The starting design was a 112-residue nanobody modelled against a DNA polymerase beta domain protein region from Caldalkalibacillus thermarum. Its interface and all the effects on binding described here were computed, so however plausible they look, none is a measurement.

Target sequence: MAFDPHFSGLSPRFVDQLKTYCAANKKVKKVILFGSRARGEHRQTSDIDLAIETEQASHSQQNLIEDAIREIPTPLKVDVLFVDRLENEDLIGDIMREGVVIYDQGETSPQT

Starting nanobody: EVQLVESGGGLVQAGGSLRLSCVASGITLSHNMVAWYRQPPGNERDWVATIRNKLKAYADSVKGRFTVSRDNAKNTLYLQMNSLEPEDTATYYCWDLRNSIWGQGTLVTVSS

Computed backbone of the complex, before any changes:
């Protein structure tokens, strides 16, 4: 399912700021929305669950990415996971079954 | 450049087994999150199984019957399918999260 901010209940301003940050940080390859907002089962107060694929990022660099995303103005809690740190089978299943890509660095560039 | 090529599909009777292969070129699969999806005739693609490093995750409908594995030396992803049921009939695709690339698929038909 293609990402639809209305379906997921995410403000356009939050999405725009998230994409702007990601475009300015080449370490960020992909941001995937999962959880209740990806399924359309969320409440207005539900968390924003994000899984991030990074390119050769250290744990310190990942912590900076997480901090930056959590600074985006929103009344909602933003939970950030990094794909290379996933150790939970259920979370992998949630992401792979229902995840919706919000940002993909490769989509804006030809593969040349 | 980056290619995934599935093989091993065919016609099999219910209760039988098949082993699918997905050979990658242009990328090294050893650290990627790589998955099998399937598309039953007339339906959407469904997630089947994922492997990343030592972690494996499966859709509920295939747990205990399917096993995903990887041979890093051959840059190949495998899906061992046992106790096949007619409901497993589908075109099976491998998918690589980092590159967002699909193979062309291999058809599995399970007859009763």
């Amino acid at each position: 399912m293609a990402f639809d901010p209305h379906f997921s209940g995410l403000s356009p301003r939050f999405v725009d700021q998230l994409k702007t940050y990601c475009a300015a940080n080449k370490k960020v390859k992909k941001v995937i929305l999962f959880g209740s907002r990806a399924r359309g089962e969320h409440r207005q107060t539900s968390d924003i669950d994000l899984a991030i694929e990074t390119e050769q990022a250290s744990h310190s660099q990942q912590n900076l990415i997480e901090d930056a995303i959590r600074e985006i103005p929103t009344p909602l809690k933003v939970d950030v996971l990094f794909v290379d740190r996933l150790e939970n089978e259920d979370l992998i299943g949630d992401i792979m079954r229902e995840g919706v890509v919000i940002y993909d660095q490769g989509e804006t560039s030809p593969q040349t | 450049e980056v290619q995934l090529v599935e093989s091993g599909g065919g016609l099999v009777q219910a209760g039988g087994s098949l082993r699918l292969s997905c050979v990658a070129s242009g990328i090294t699969l050893s650290h990627n999150m790589v998955a099998w999806y399937r598309q039953p005739p007339g339906n959407e693609r469904d997630w089947v199984a994922t492997i990343r490093n030592k972690l494996k995750a499966y859709a509920d409908s295939v747990k205990g019957r399917f096993t995903v594995s990887r041979d890093n030396a051959k840059n190949t992803l495998y899906l061992q399918m046992n106790s096949l049921e007619p409901e497993d009939t589908a075109t099976y695709y491998c998918w690589d999260l980092r590159n967002s690339i699909w193979g062309q698929g291999t058809l599995v038909t399970v007859s009763s």

Numbering runs sequentially along each chain, with no antibody scheme. The nanobody's Met33, Trp47, Thr50 and Trp95 gathered around the target's helical Met96, and its Tyr37 hydrogen-bonded to that residue's backbone. CDR2 lay along the target from Val83 to Ile92, while CDR3 reached the strands carrying the target's Lys30, Ile32, Glu53 and Asp104. Each variant was made from the current lead, initially this design, and compared with it. The swaps are always in the nanobody.

The first variant had histidine in place of Ala57, isoleucine in place of Trp95 and glutamine in place of Ser100. On the target, Ala57 had touched Glu89 and Ile92, Trp95 had rested on Met96, and Ser100 had hydrogen-bonded to Lys30 and Asp104. Predicted affinity decreased sharply, and the nanobody could not be placed reliably. Crowding at 57 or lost aromatic surface at 95 may have contributed.

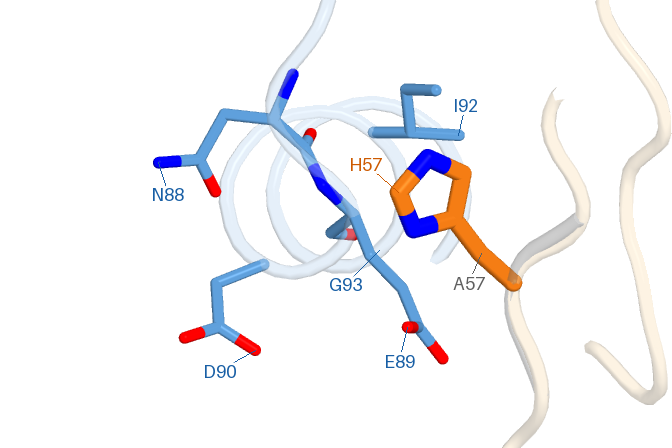
Histidine in place of Ala57, overlaid on the lead's pose near target Glu89 and Ile92, with old side chains gray, new ones orange and target residues blue. Dashes in these pictures mark polar contacts in a single prediction; the description keeps to bonds found in a majority of the models.

Next came tyrosine in place of Leu55, which lay against the target's Glu87 and Ile92, and aspartate in place of Ser100, the partner of Lys30 and Asp104. This variant was predicted to bind worse. Tyr55 met Glu87 and Glu89 but left Ile92, and Asp100 sat close to the target's Asp104 and Glu107. Repulsion among those acids probably played a part.

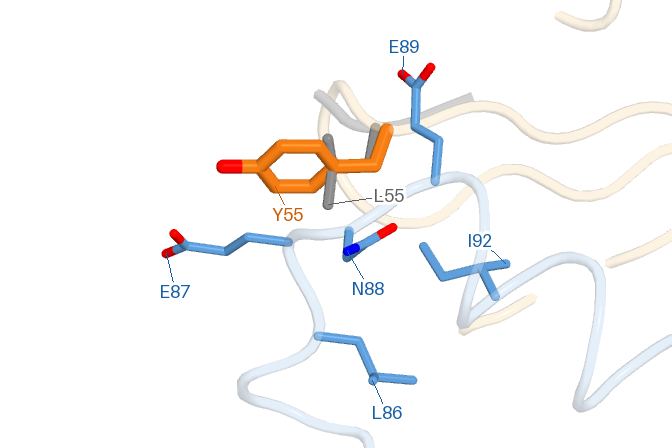
Tyrosine in place of Leu55, with target Glu87, Glu89 and Ile92.

Glutamine in place of Leu97 was paired with lysine in place of Ser100. The leucine had nestled against the target's Lys30, Ile32 and Val83, and the serine had bonded to Lys30 and Asp104. The pair was computed to be strongly unfavorable, with no trustworthy pose. A polar amide may suit that greasy patch poorly, and the new lysine could repel Lys30.

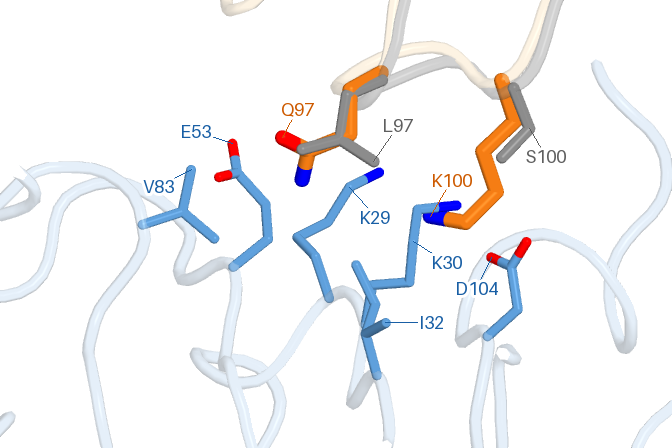
Glutamine at 97 and lysine at 100, overlaid on the lead's pose by target Lys30, Ile32 and Asp104.

Another variant put arginine in place of Leu97, over the same patch, and tyrosine in place of Arg98, which formed salt bridges to the target's Glu53 and Glu55. It was expected to be a much weaker binder. Its position was uncertain, but moving the positive charge toward Lys30 and Ile32 seems a poor match.

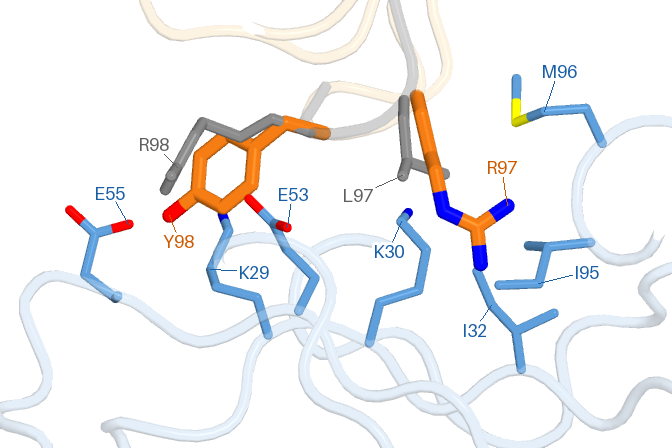
Arginine at 97 and tyrosine at 98, overlaid on the lead's pose by target Lys30, Ile32 and Glu53.

Arginine in place of Thr50 came with lysine in place of both Arg52 and Arg98. Thr50 had touched the target's Ile92 and Met96, Arg52 had bonded to the Val83 backbone and leaned on Asp84, and Arg98 had paired with the two glutamates. Predicted affinity fell steeply, and no dependable pose emerged. A long, charged residue at 50 may not fit against hydrophobic side chains.

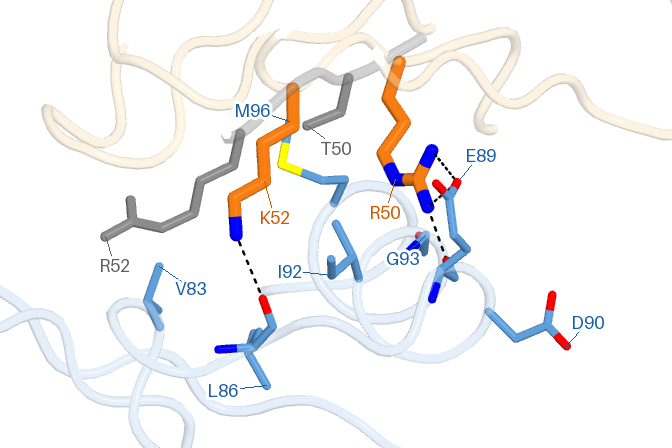
Arginine at 50 and lysine at 52, with target Val83, Ile92 and Met96.

Lysine in place of Arg98 was then combined with glycine in place of Ser100, changing the partners of the target's Glu53, Glu55, Lys30 and Asp104. The variant was predicted to bind far worse and had no convincing placement. Lysine kept the charge, so charge at 98 was apparently not enough. Glycine also removed a hydroxyl and may have loosened the loop.

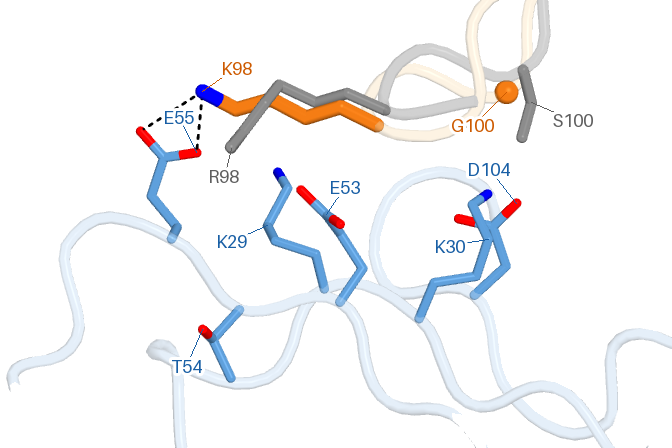
Lysine at 98 and glycine at 100, with target Lys30, Glu53, Glu55 and Asp104.

In CDR2, tyrosine went in place of Thr50, the neighbor of the target's Ile92 and Met96, and arginine in place of Tyr58, which only grazed Glu89. These swaps were computed to be highly unfavorable, leaving the pose unresolved. Since Tyr58 had so little contact, a bulky ring at 50 is the likelier culprit.

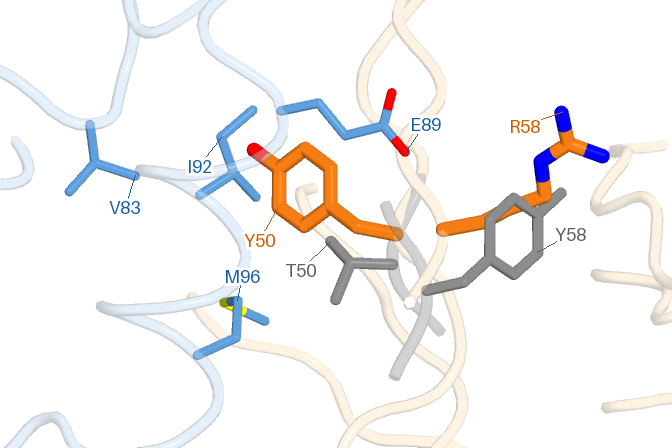
Tyrosine at 50 and arginine at 58, with target Glu89, Ile92 and Met96.

The next variant carried serine in place of Arg52, valine in place of Arg98 and tyrosine in place of Ser100. The old residues had made polar contacts with the target's Val83 backbone, its glutamate pair, and Lys30 and Asp104, respectively. A large decrease in predicted affinity followed. With no reliable pose, the cause is unclear, though much polar contact was put at risk at once.

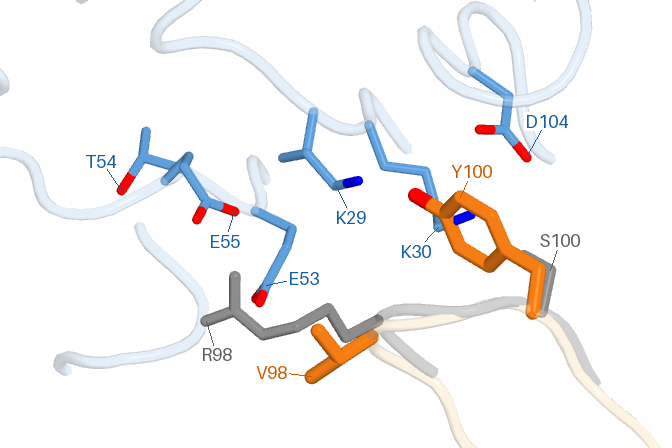
Valine at 98 and tyrosine at 100, overlaid on the lead's pose by target Lys30, Glu53 and Asp104.

Tyrosine in place of Met33 was tried with asparagine in place of Tyr58 and histidine in place of Arg98. Met33 had touched the target's Val83, Ile92 and Met96, Tyr58 had brushed Glu89, and Arg98 had bridged to Glu53 and Glu55. The result was expected to be a weaker binder. Tyr33 hydrogen-bonded to the backbones of Val83 and Leu86 but lost Met96, while His98 touched Lys29 and hydrogen-bonded to Glu53. The new bonds apparently did not repay what was lost.

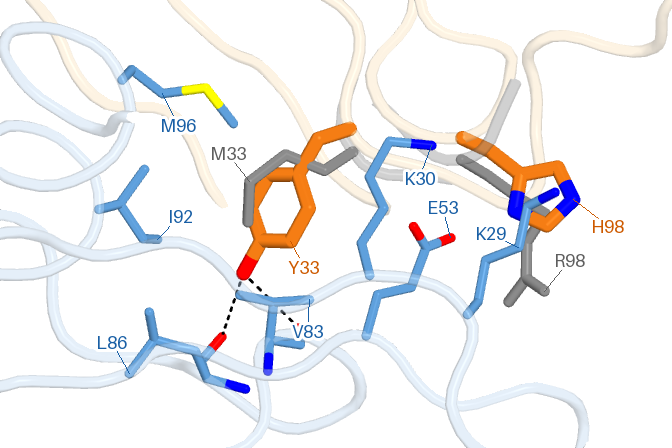
Histidine at 98 and tyrosine at 33, with target Lys29, Glu53, Val83 and Leu86.

Back in CDR3, histidine went in place of Leu97, beside the target's Ile32 and Val83, and glutamate in place of Arg98, facing Glu53 and Glu55. This variant was predicted to bind much worse and found no well-defined position. Setting an acid against other acids is a plausible cause, as is the more polar residue at 97.

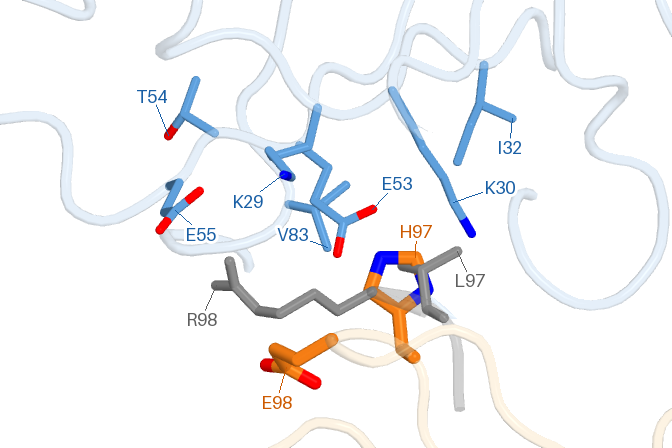
Histidine at 97 and glutamate at 98, with target Ile32, Glu53 and Glu55.

Valine in place of Thr50, asparagine in place of Arg98 and tryptophan in place of Ser100 followed. These altered the contacts with the target's Ile92 and Met96, its glutamate pair, and Lys30 and Asp104. The set was computed to be very unfavorable, and its placement was doubtful. Valine is about threonine's size, so the more drastic CDR3 swaps look more suspect.

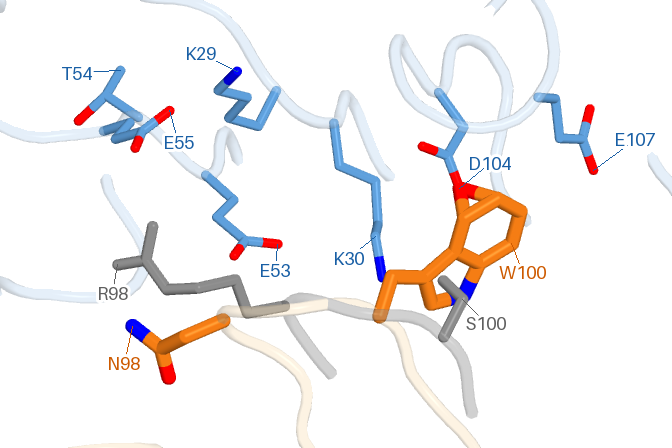
Tryptophan at 100 and asparagine at 98, with target Lys30, Glu53 and Asp104.

Leucine in place of Arg52 was paired with glycine in place of Leu55. The arginine had engaged the target's Val83 backbone and Asp84, and the leucine had covered Glu87 and Ile92. Predicted affinity increased, and this variant became the current lead. Leu52 settled against Leu86 and Ile92, while Gly55 only skimmed the surface. The nanobody's Lys54 gained contact with Glu87, and its Leu97 with Glu53, although Tyr37 lost its hydrogen bond and Arg98 its salt bridge to Glu55. Leucine probably suited this hydrophobic spot, with glycine making room, but neither swap was tested alone.

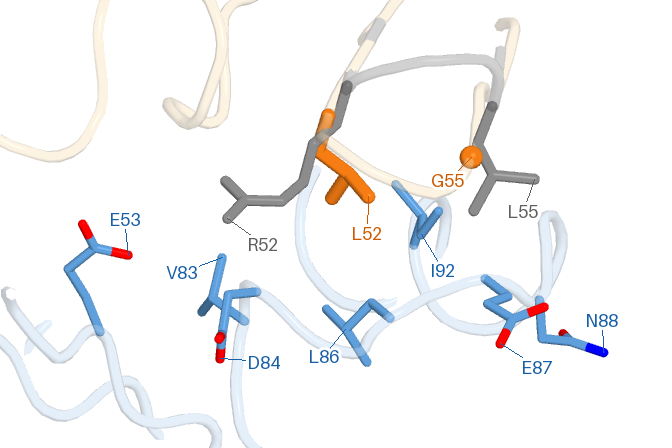
Leucine at 52 and glycine at 55, with target Leu86, Glu87 and Ile92.

On that lead, glycine went in place of both Leu52, which touched the target's Leu86 and Ile92, and Leu97, which touched Lys30, Ile32, Glu53 and Val83. This was expected to be a far weaker binder, and no credible pose was found. Removing both side chains presumably left hydrophobic surface uncovered.

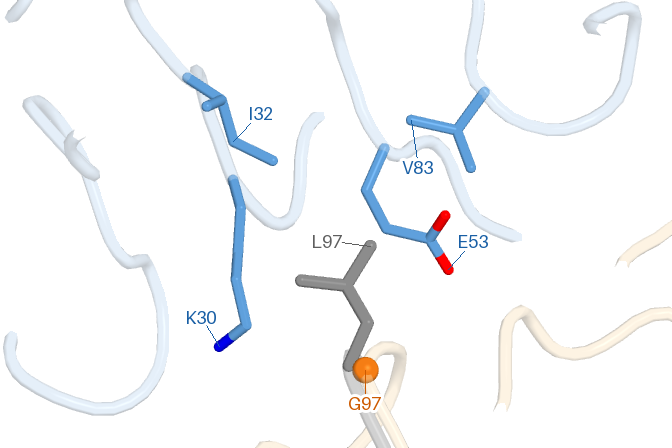
Glycine in place of Leu97, overlaid on the lead's pose by target Lys30, Ile32, Glu53 and Val83.

Phenylalanine in place of Ala35, which lay just within reach of the target's Met96, came with lysine in place of Arg98, still salt-bridged to Glu53. Predicted affinity dropped greatly, with no secure placement. The ring may have crowded Met96, although the earlier variants with Lys98 had fared just as poorly.

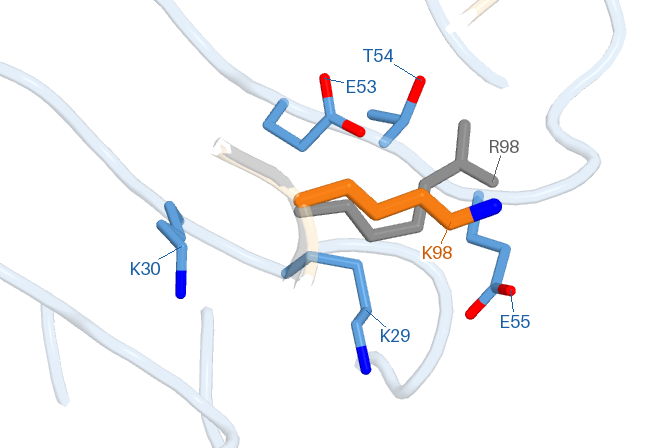
Lysine in place of Arg98, overlaid on the lead's pose by target Glu53 and Glu55.

Another variant had valine in place of Ala57, glutamine in place of Leu97 and asparagine in place of Ser100. Ala57 had adjoined the target's Glu89 and Ile92, Leu97 had covered the Ile32 patch, and Ser100 had bonded to Lys30. It was predicted to bind far worse. The pose was too uncertain to interpret, but lost hydrophobic contact at 97 could again have mattered.

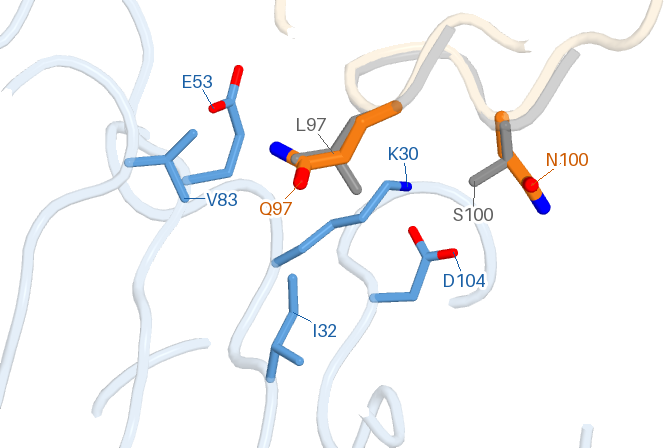
Glutamine at 97 and asparagine at 100, overlaid on the lead's pose by target Lys30, Ile32 and Val83.

Phenylalanine in place of Gly55, isoleucine in place of Leu97 and leucine in place of Arg98 came next. Gly55 had skimmed the target's Leu86, Glu87 and Ile92, Leu97 had lain on the Ile32 patch, and Arg98 had paired with Glu53. The combination was computed to be strongly unfavorable and gave no reliable pose. A ring at 55 may have competed with Leu52 for space.

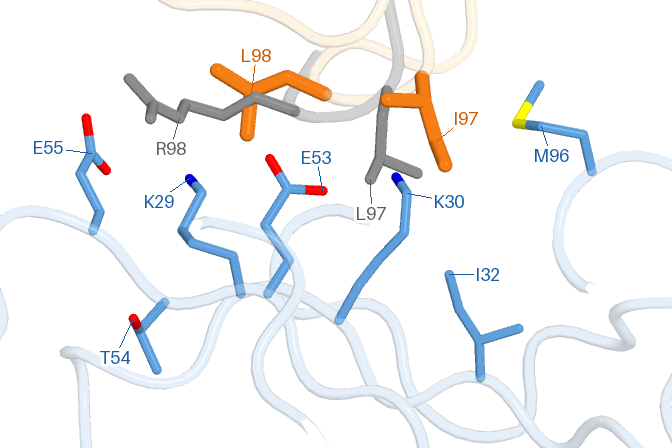
Isoleucine at 97 and leucine at 98, with target Ile32, Glu53 and Glu55.

Methionine in place of Lys54 was combined with arginine in place of Lys56 and glycine in place of Arg98. Lys54 had touched the target's Glu87, Lys56 had grazed Glu89 and Ile92, and Arg98 had held its salt bridge to Glu53. This variant was expected to be a stronger binder and became the current lead, with all three swaps carried forward.

The pose shifted. Met54 lay against Arg85 and Glu87, Arg56 stayed peripheral, and Gly98 lightly brushed Val101 and Asp104. The nanobody's Asn53 gained a hydrogen bond to the Asp84 backbone, and its Asp96 a salt bridge to Lys30, while Met33 and Tyr37 lost contact with Met96. The Arg98 salt bridge was therefore dispensable in this combination. Glycine may have let CDR3 resettle, but the credit cannot be divided among the swaps.

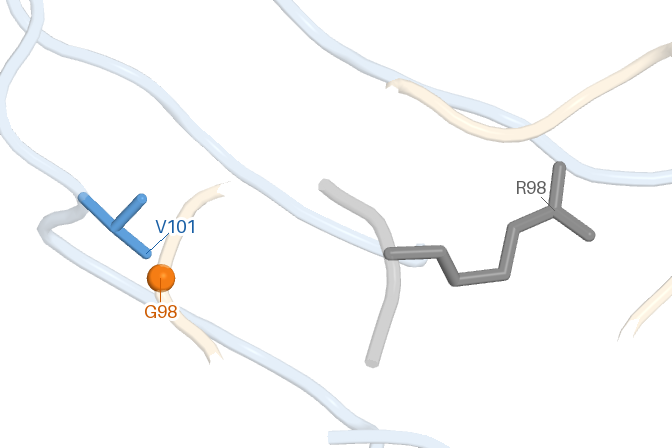
Glycine in place of Arg98 near target Val101, with the old binder laid onto the new pose.

Isoleucine then went in place of Leu97, which now touched the target's Ile32 and bonded to Lys30 through its backbone, and histidine in place of Gly98, near Val101 and Asp104. Predicted affinity decreased markedly, and the pose became uncertain. Earlier branching at 97 or added bulk at 98 may have disturbed the loop.

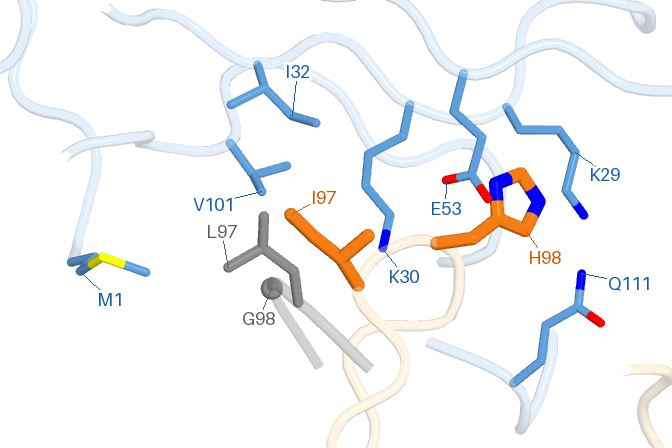
Isoleucine at 97 and histidine at 98, overlaid on the lead's pose by target Lys30, Ile32 and Val101.

Proline in place of Arg56, at the fringe of the target's Glu89 and Ile92, was paired with glutamine in place of Leu97, the neighbor of Lys30 and Ile32. The variant was predicted to bind much worse and could not be positioned with confidence. Proline could have distorted CDR2, and glutamine would be a poorer cover for Ile32.

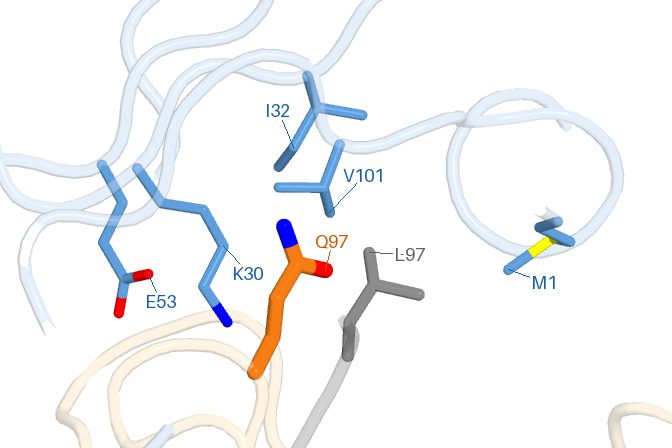
Glutamine in place of Leu97, overlaid on the lead's pose by target Lys30 and Ile32.

The best design overall thus carried Leu52, Met54, Gly55, Arg56 and Gly98. It was predicted to bind far better than the start, though its modelled interface was only moderately confident.

Final nanobody: EVQLVESGGGLVQAGGSLRLSCVASGITLSHNMVAWYRQPPGNERDWVATILNMGRAYADSVKGRFTVSRDNAKNTLYLQMNSLEPEDTATYYCWDLGNSIWGQGTLVTVSS

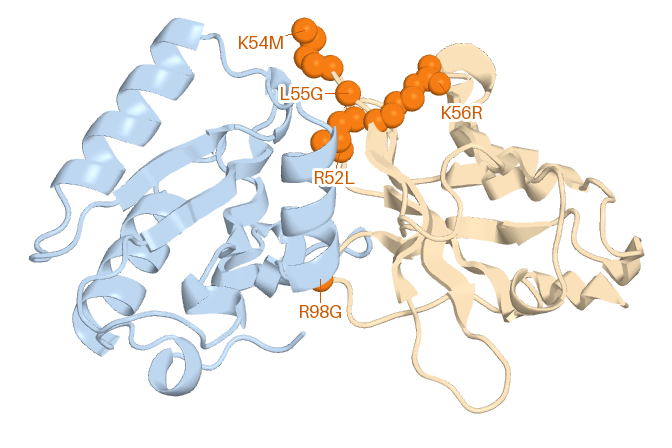
The final complex, with the target pale blue, the nanobody pale orange and side chains that differ from the start as orange spheres.

For this target, the predictions favor hydrophobic cover over Ile32, Val83, Leu86, Ile92 and Met96, supplied by the nanobody's Met33, Trp47, Thr50, Leu52, Ala57 and Leu97. Every variant that replaced Leu97 was predicted to bind far worse, even with isoleucine, although it was never changed alone. Around that core, the final model had hydrogen bonds from the nanobody's Asn53 and Gly55 to the backbones of the target's Asp84 and Leu86, with Met54 lying alongside. The nanobody's Asp96 and Lys63 formed salt bridges to the target's Lys30 and Glu89.

The predictions also favor glycine at 55 and 98, in company with their partner swaps, and keeping serine at 100. With the caveat that all swaps came in groups, they argue against bulky residues at 35, 50 and 57, polar ones at 97, and acids at 98 or 100 that would face the target's own acidic side chains.